# Mutations in a nanobody against a bacterial DUF4397 domain-containing protein

Target sequence: MSNPKVEPVYYELVIVAASPTTDIWLGDDGHLVQKEIGTLETSLLPGDYTVEFGLGTTPYPIHLARSSRYTQAELAAGPTCSRPIPKLSPE

Starting nanobody, numbered sequentially rather than by an antibody scheme: EVQLVESGGGLVQPGRSLTLSCAASGFSISTYLMGWYRQAPGKQRELVAAIFEERINYADSVKGRFTISRDNAKNSIYLQMNSLRPEDTALYYCAAREGLFAAKWYWGQGTQVTVSS

The predicted pose of the binder on its target:
Amino acid sequence: MSNPKVEPVYYELVIVAASPTTDIWLGDDGHLVQKEIGTLETSLLPGDYTVEFGLGTTPYPIHLARSSRYTQAELAAGPTCSRPIPKLSPE
Amino acid sequence: EVQLVESGGGLVQPGRSLTLSCAASGFSISTYLMGWYRQAPGKQRELVAAIFEERINYADSVKGRFTISRDNAKNSIYLQMNSLRPEDTALYYCAAREGLFAAKWYWGQGTQVTVSS
């Protein structure tokens, strides 16, 4: 074997919602991985994830390459994040 | 062709009830995330209620007053709006998304709800 799997490196991800009662949905490849209320804290392999603050809310992409903490406001302000809006958006 | 057609909007007095309907065509709603969203003048569009399989989410401002429901046989969703308030005045949109976390949204044209004395 040219490259046996090394102990995987996990990064801590912390997501903080704007309200302590807001659901936080963490997705990976279209599947729900974890759901929390108010604050989501988990350890994940590096990769691309999606966060929604409740079912049917805006999906925010996260590229996890190091331990990271995001607030809902920071995710909403990101240049690659989009909100559900009418067909007037560039996309 | 995917289409979403809302109906049931109107002018109502505060404290009254109204039912919105959304008929979907071109896909089966049973496998989609379906929802109601609203936009008041000068404000950003916001979630009102969403349903996917057996899961439902409501905006805090409407919990206990609004109920989303789904009828797969009629390929339609509904929004029962009770105890309407002036701040519920908005253009209400039906929306659909293929599965959880999908980026592509389908929108109806909207139905106006106005709550005024």

Every structure and outcome described here was computed by a predictive model, not measured.

## Phenylalanine 101 to arginine

Predicted affinity fell when the nanobody's phenylalanine 101 was changed to arginine. This CDR3 ring had rested against target Trp25, Leu26, Gly27, Gly30, His31, Leu32, Thr50 and Glu52, and with arginine the model found no reliable binding arrangement. That broad patch probably suited a flat, nonpolar ring better than a flexible, charged chain.

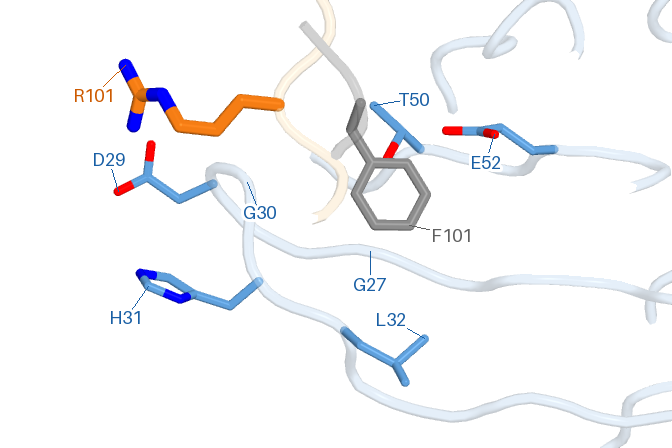
Phenylalanine 101 (gray) to arginine (orange), with target residues including His31, Leu32 and Glu52 in blue. Throughout, dashed lines are the polar contacts of just the one model drawn; only those that persist from model to model count as bonds in the text.

## Leucine 33 to isoleucine, phenylalanine 101 to tyrosine

A candidate pairing leucine 33 to isoleucine with phenylalanine 101 to tyrosine came out behind the starting design in the prediction. Leu33, in CDR1, had touched target Leu55 and Gly56, and the new contacts were uncertain. Moving a branch and adding a hydroxyl are modest changes, but either could have disturbed a close fit.

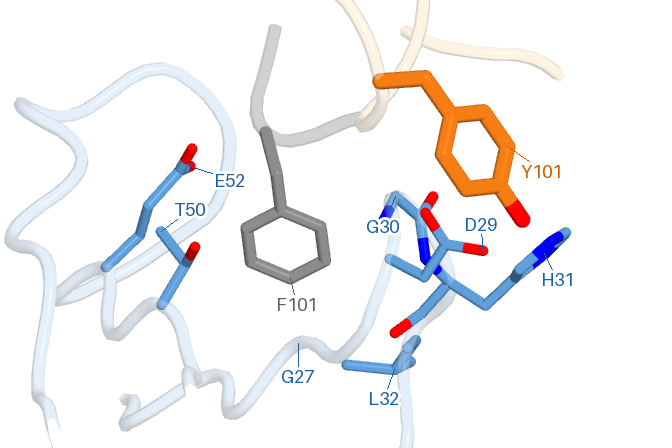
Phenylalanine 101 to tyrosine, overlaid on the earlier pose, with target His31, Leu32 and Glu52.

## Leucine 33 to glutamate, leucine 100 to valine

Changing leucine 33 to glutamate and leucine 100 to valine made binding less likely, by the model. Leu100 of CDR3 had leaned on target Trp25, and the candidate could not be placed with confidence. Valine may have been too short, or glutamate costly to bury beside target Leu55.

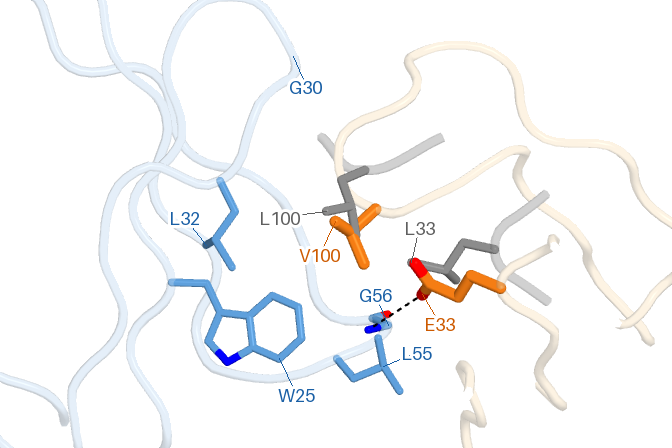
Leucine 33 to glutamate and leucine 100 to valine, with target Trp25, Leu55 and Gly56.

## Arginine 97 to asparagine

Arginine 97 to asparagine lowered predicted affinity. The CDR3 arginine had formed a salt bridge with target Glu52 and a hydrogen bond to the backbone of target Thr57. No dependable complex emerged with asparagine, which presumably lacked the reach and charge to replace it.

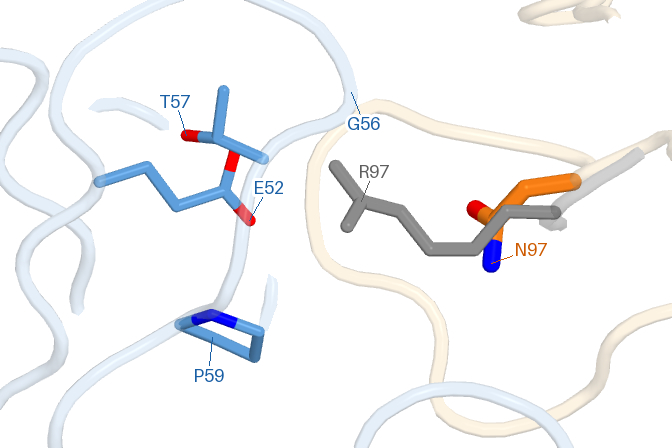
Arginine 97 to asparagine, with target Glu52 and Thr57.

## Alanine 50 to tryptophan

With alanine 50 changed to tryptophan, the candidate came out far behind in the prediction. The small CDR2 alanine had sat directly against target Leu55. The mutant's placement was unresolved, but a bulky indole probably left too little room for that leucine.

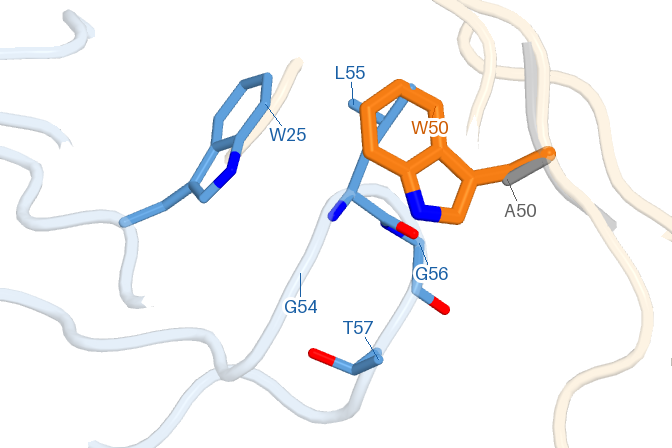
Alanine 50 to tryptophan, overlaid on the earlier pose, with target Gly54, Leu55 and Gly56.

## Arginine 97 to tyrosine

Predicted affinity fell sharply on changing arginine 97 to tyrosine. The model settled on no convincing arrangement. Tyrosine, like asparagine, could not form a salt bridge with target Glu52, so the two results suggested that the positive charge mattered. The rigid ring may also have fitted poorly.

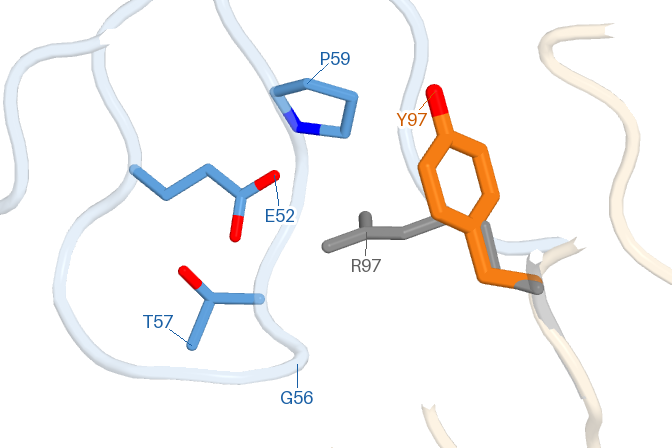
Arginine 97 to tyrosine, overlaid on the earlier pose, with target Glu52 and Thr57.

## Leucine 33 to phenylalanine, phenylalanine 101 to histidine

Together, leucine 33 to phenylalanine and phenylalanine 101 to histidine left the nanobody far less likely to bind, by the model. Its contacts could not be assigned reliably. Phenylalanine may have crowded target Leu55, while the smaller, more polar histidine may have covered the patch around target Leu32 less well.

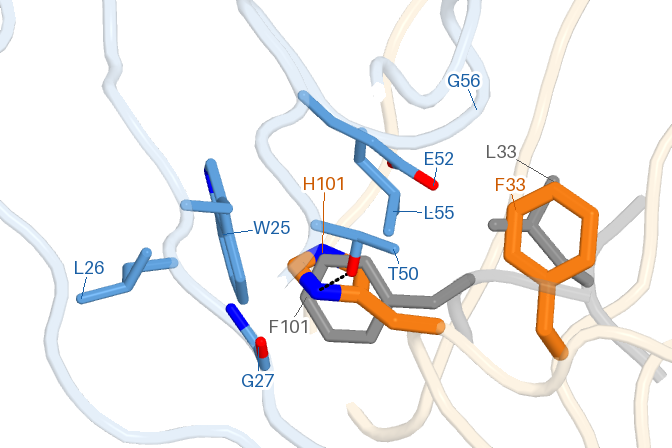
Leucine 33 to phenylalanine and phenylalanine 101 to histidine, with target Trp25, Glu52 and Leu55.

## Tryptophan 105 to phenylalanine

Tryptophan 105 to phenylalanine came out ahead of the starting design in the prediction. The CDR3 tryptophan had lain against target Gly56 and Pro84. Phenylalanine met target Pro59 instead, and the nanobody's Leu47 gained contact with target Gly56. The smaller ring may have let the neighbouring surfaces settle together. This candidate became the best design so far.

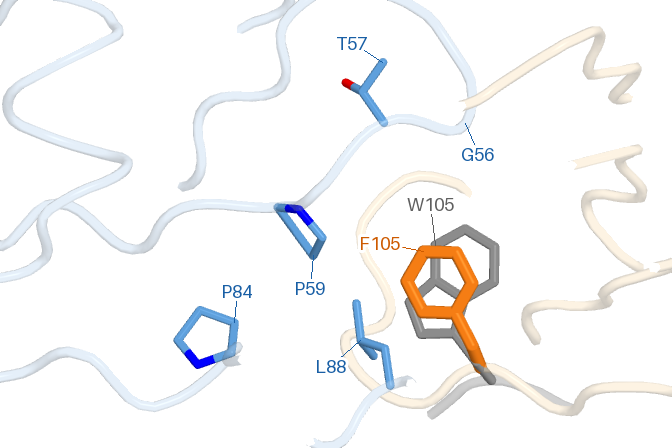
Tryptophan 105 to phenylalanine, with target Gly56, Pro59 and Pro84.

## Isoleucine 51 to threonine

Added to that design, isoleucine 51 to threonine left predicted affinity about the same. Both residues at this CDR2 position only grazed target Leu55, so there was probably little to gain or lose. Isoleucine was retained.

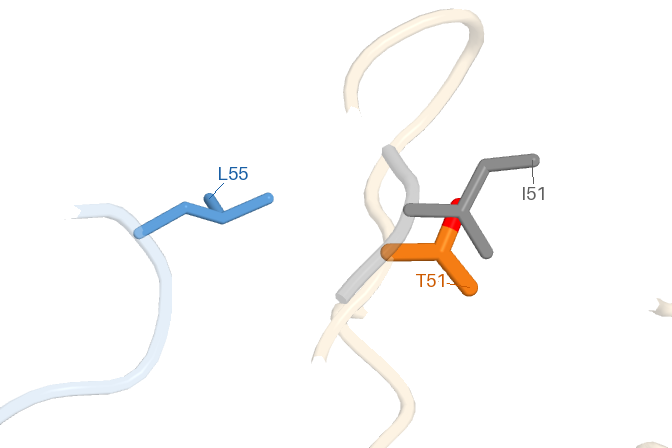
Isoleucine 51 to threonine, with target Leu55.

## Leucine 33 to threonine, phenylalanine 52 to tryptophan

Changing leucine 33 to threonine and phenylalanine 52 to tryptophan raised predicted affinity. Both positions kept contact with target Leu55, although Thr33 no longer reached target Gly56. The nanobody shifted, bringing its Leu100 against target Leu32 and costing its Arg97 the hydrogen bond to target Thr57.

A smaller CDR1 side chain and a larger CDR2 ring may have fitted around Leu55 better, but neither mutation could be credited alone. Both joined Phe105 in the best design so far.

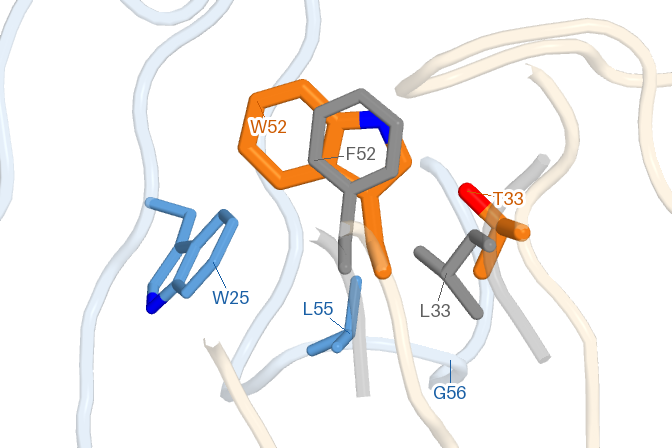
Leucine 33 to threonine and phenylalanine 52 to tryptophan, with target Trp25, Leu55 and Gly56.

## Leucine 100 to tryptophan, phenylalanine 105 to tyrosine

Leucine 100 to tryptophan with phenylalanine 105 to tyrosine came out far behind the best design so far in the prediction. Leu100 had nestled against target Trp25 and Leu32, whereas Phe105 by then only brushed target Pro59. The new complex was poorly defined. Crowding by tryptophan was a plausible cause, though the tyrosine could have contributed.

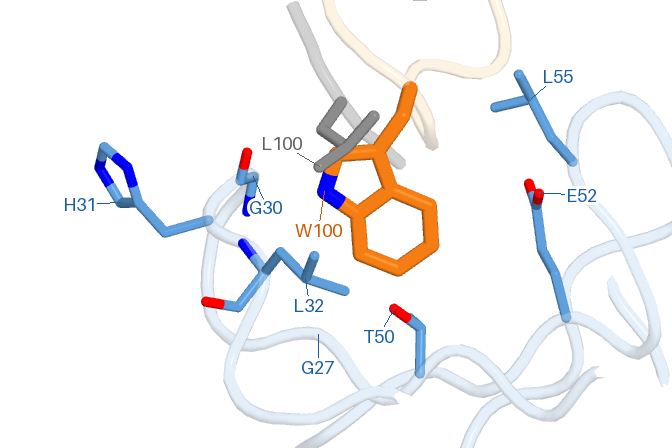
Leucine 100 to tryptophan, with target His31, Leu32 and Leu55.

## Asparagine 57 to glutamate

Asparagine 57 to glutamate caused a large fall in predicted affinity. The CDR2 asparagine had touched target Leu55 and hydrogen-bonded to its backbone. Glutamate kept both interactions, added contact with target Asp23, Trp25 and Gly54, and hydrogen-bonded to Trp25. However, it also put a negative charge close to Asp23. Repulsion and the cost of burying a carboxylate probably outweighed the extra contacts.

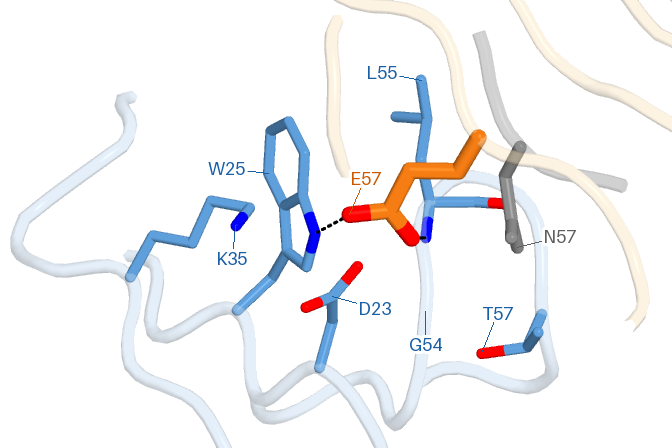
Asparagine 57 to glutamate, with target Asp23, Trp25 and Leu55.

## Phenylalanine 101 to lysine, phenylalanine 105 to glutamine

The candidate carrying phenylalanine 101 to lysine and phenylalanine 105 to glutamine was much less likely to bind, by the model. It had no trustworthy placement on the target. Losing the broad contact of Phe101 seemed the likelier cause, given the earlier arginine result, but the two mutations were not separated.

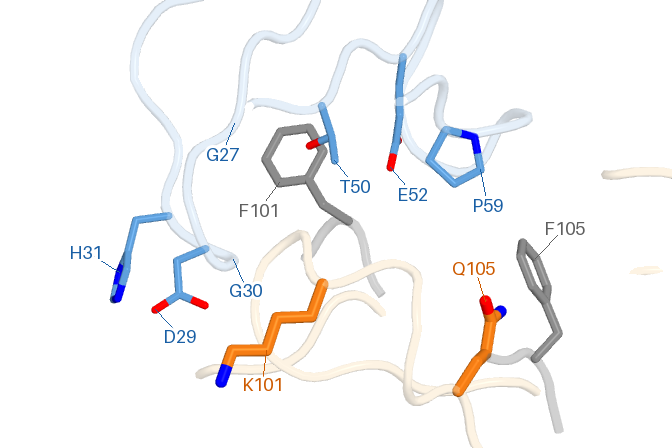
Phenylalanine 101 to lysine and phenylalanine 105 to glutamine, with target His31, Glu52 and Pro59.

## Isoleucine 56 to phenylalanine, phenylalanine 105 to aspartate

When isoleucine 56 was changed to phenylalanine and phenylalanine 105 to aspartate, predicted affinity fell. Position 56, in CDR2, still only skimmed target Leu55, and Asp105 made no consistent contact. The nanobody's Arg97 even regained its hydrogen bond to the backbone of target Thr57, so the contacts did not readily explain the decline.

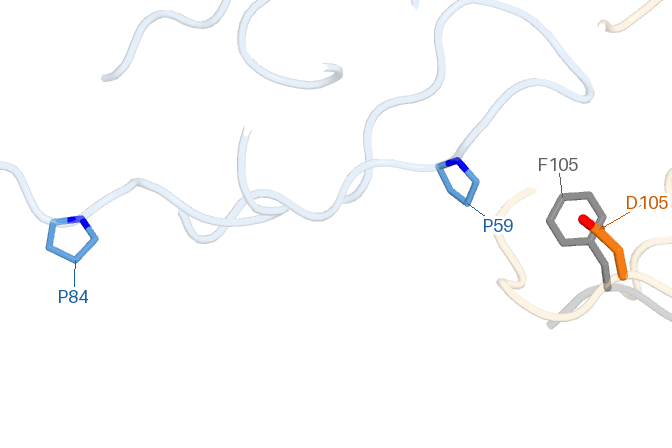
Phenylalanine 105 to aspartate, with target Pro59 and Pro84.

## Arginine 55 to tyrosine, alanine 102 to aspartate

Combining arginine 55 to tyrosine with alanine 102 to aspartate made binding more likely, by the model. The CDR2 arginine had rested on target Trp25 while holding a positive charge near target Lys35. Tyrosine lay against both, and the nanobody's Trp52 also gained contact with Trp25. Position 102, in CDR3, hardly touched target Pro59 before or after.

Relief of repulsion and better aromatic packing offered a plausible explanation, although tyrosine was not tested alone. Both mutations were carried forward.

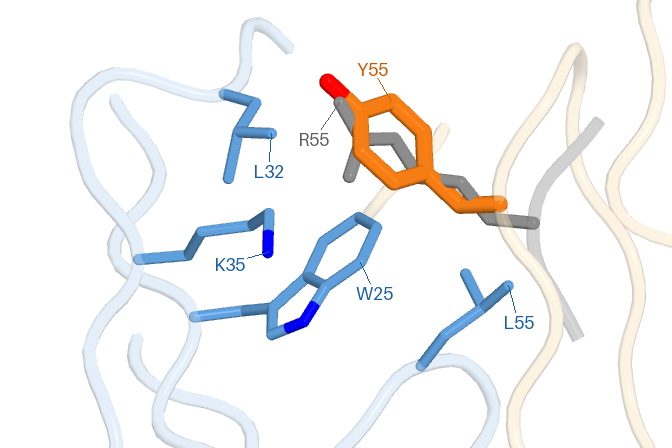
Arginine 55 to tyrosine, with target Trp25 and Lys35.

## Threonine 33 to asparagine, alanine 50 to arginine

Threonine 33 to asparagine with alanine 50 to arginine came out far behind that design in the prediction. Both original residues had touched target Leu55, and the model could not position the mutant confidently. As with tryptophan, a large residue at position 50 probably did not fit, though asparagine may have shared the blame.

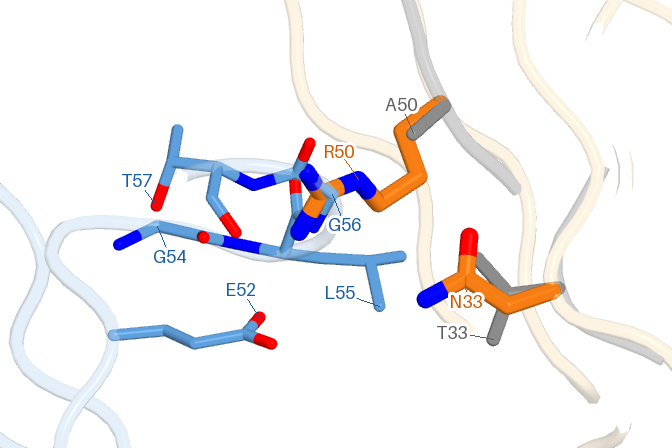
Threonine 33 to asparagine and alanine 50 to arginine, overlaid on the earlier pose, with target Leu55 and Gly56.

## The resulting design

The best design overall carried leucine 33 to threonine, phenylalanine 52 to tryptophan, arginine 55 to tyrosine, alanine 102 to aspartate and tryptophan 105 to phenylalanine. It came out far ahead of the start in the prediction, and its interface was modelled with moderate confidence.

Its sequence: EVQLVESGGGLVQPGRSLTLSCAASGFSISTYTMGWYRQAPGKQRELVAAIWEEYINYADSVKGRFTISRDNAKNSIYLQMNSLRPEDTALYYCAAREGLFDAKFYWGQGTQVTVSS

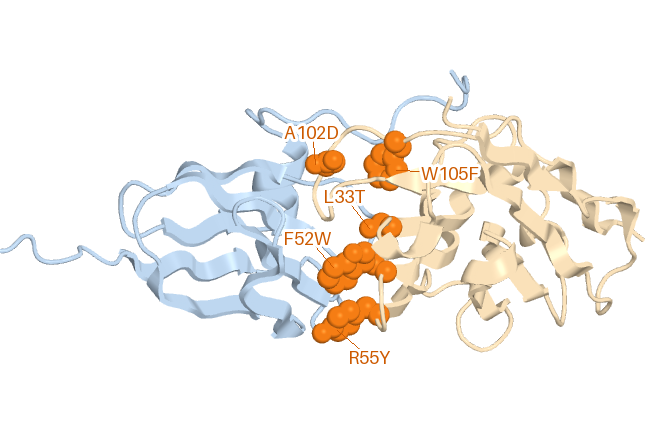
The whole complex, with the target pale blue, the nanobody pale orange and the mutated side chains as orange spheres.

## What this target wants from a binder

In CDR3, the predictions favored phenylalanine at 101 on the broad patch around target Leu32, a medium-sized nonpolar leucine at 100, and arginine at 97 opposite target Glu52. At the peripheral position 105, they preferred phenylalanine to tryptophan.

Around target Leu55, they favored a small alanine at 50, a neutral, hydrogen-bonding asparagine at 57, and threonine at 33 paired with tryptophan at 52. The preferred design also set an uncharged aromatic at 55 against target Trp25 and Lys35. In its framework, Tyr37 and Arg45 hydrogen-bonded to the target backbone at Gly56 and Lys87, respectively, and Arg45 and Tyr93 touched target Leu88, though none of these positions was varied.

The predictions argued against bulk at nanobody position 50, a negative charge at 57, and replacing Arg97 or Phe101. More tentatively, since the evidence came from paired mutations, they discouraged resizing Leu100 or keeping a positive charge beside target Lys35.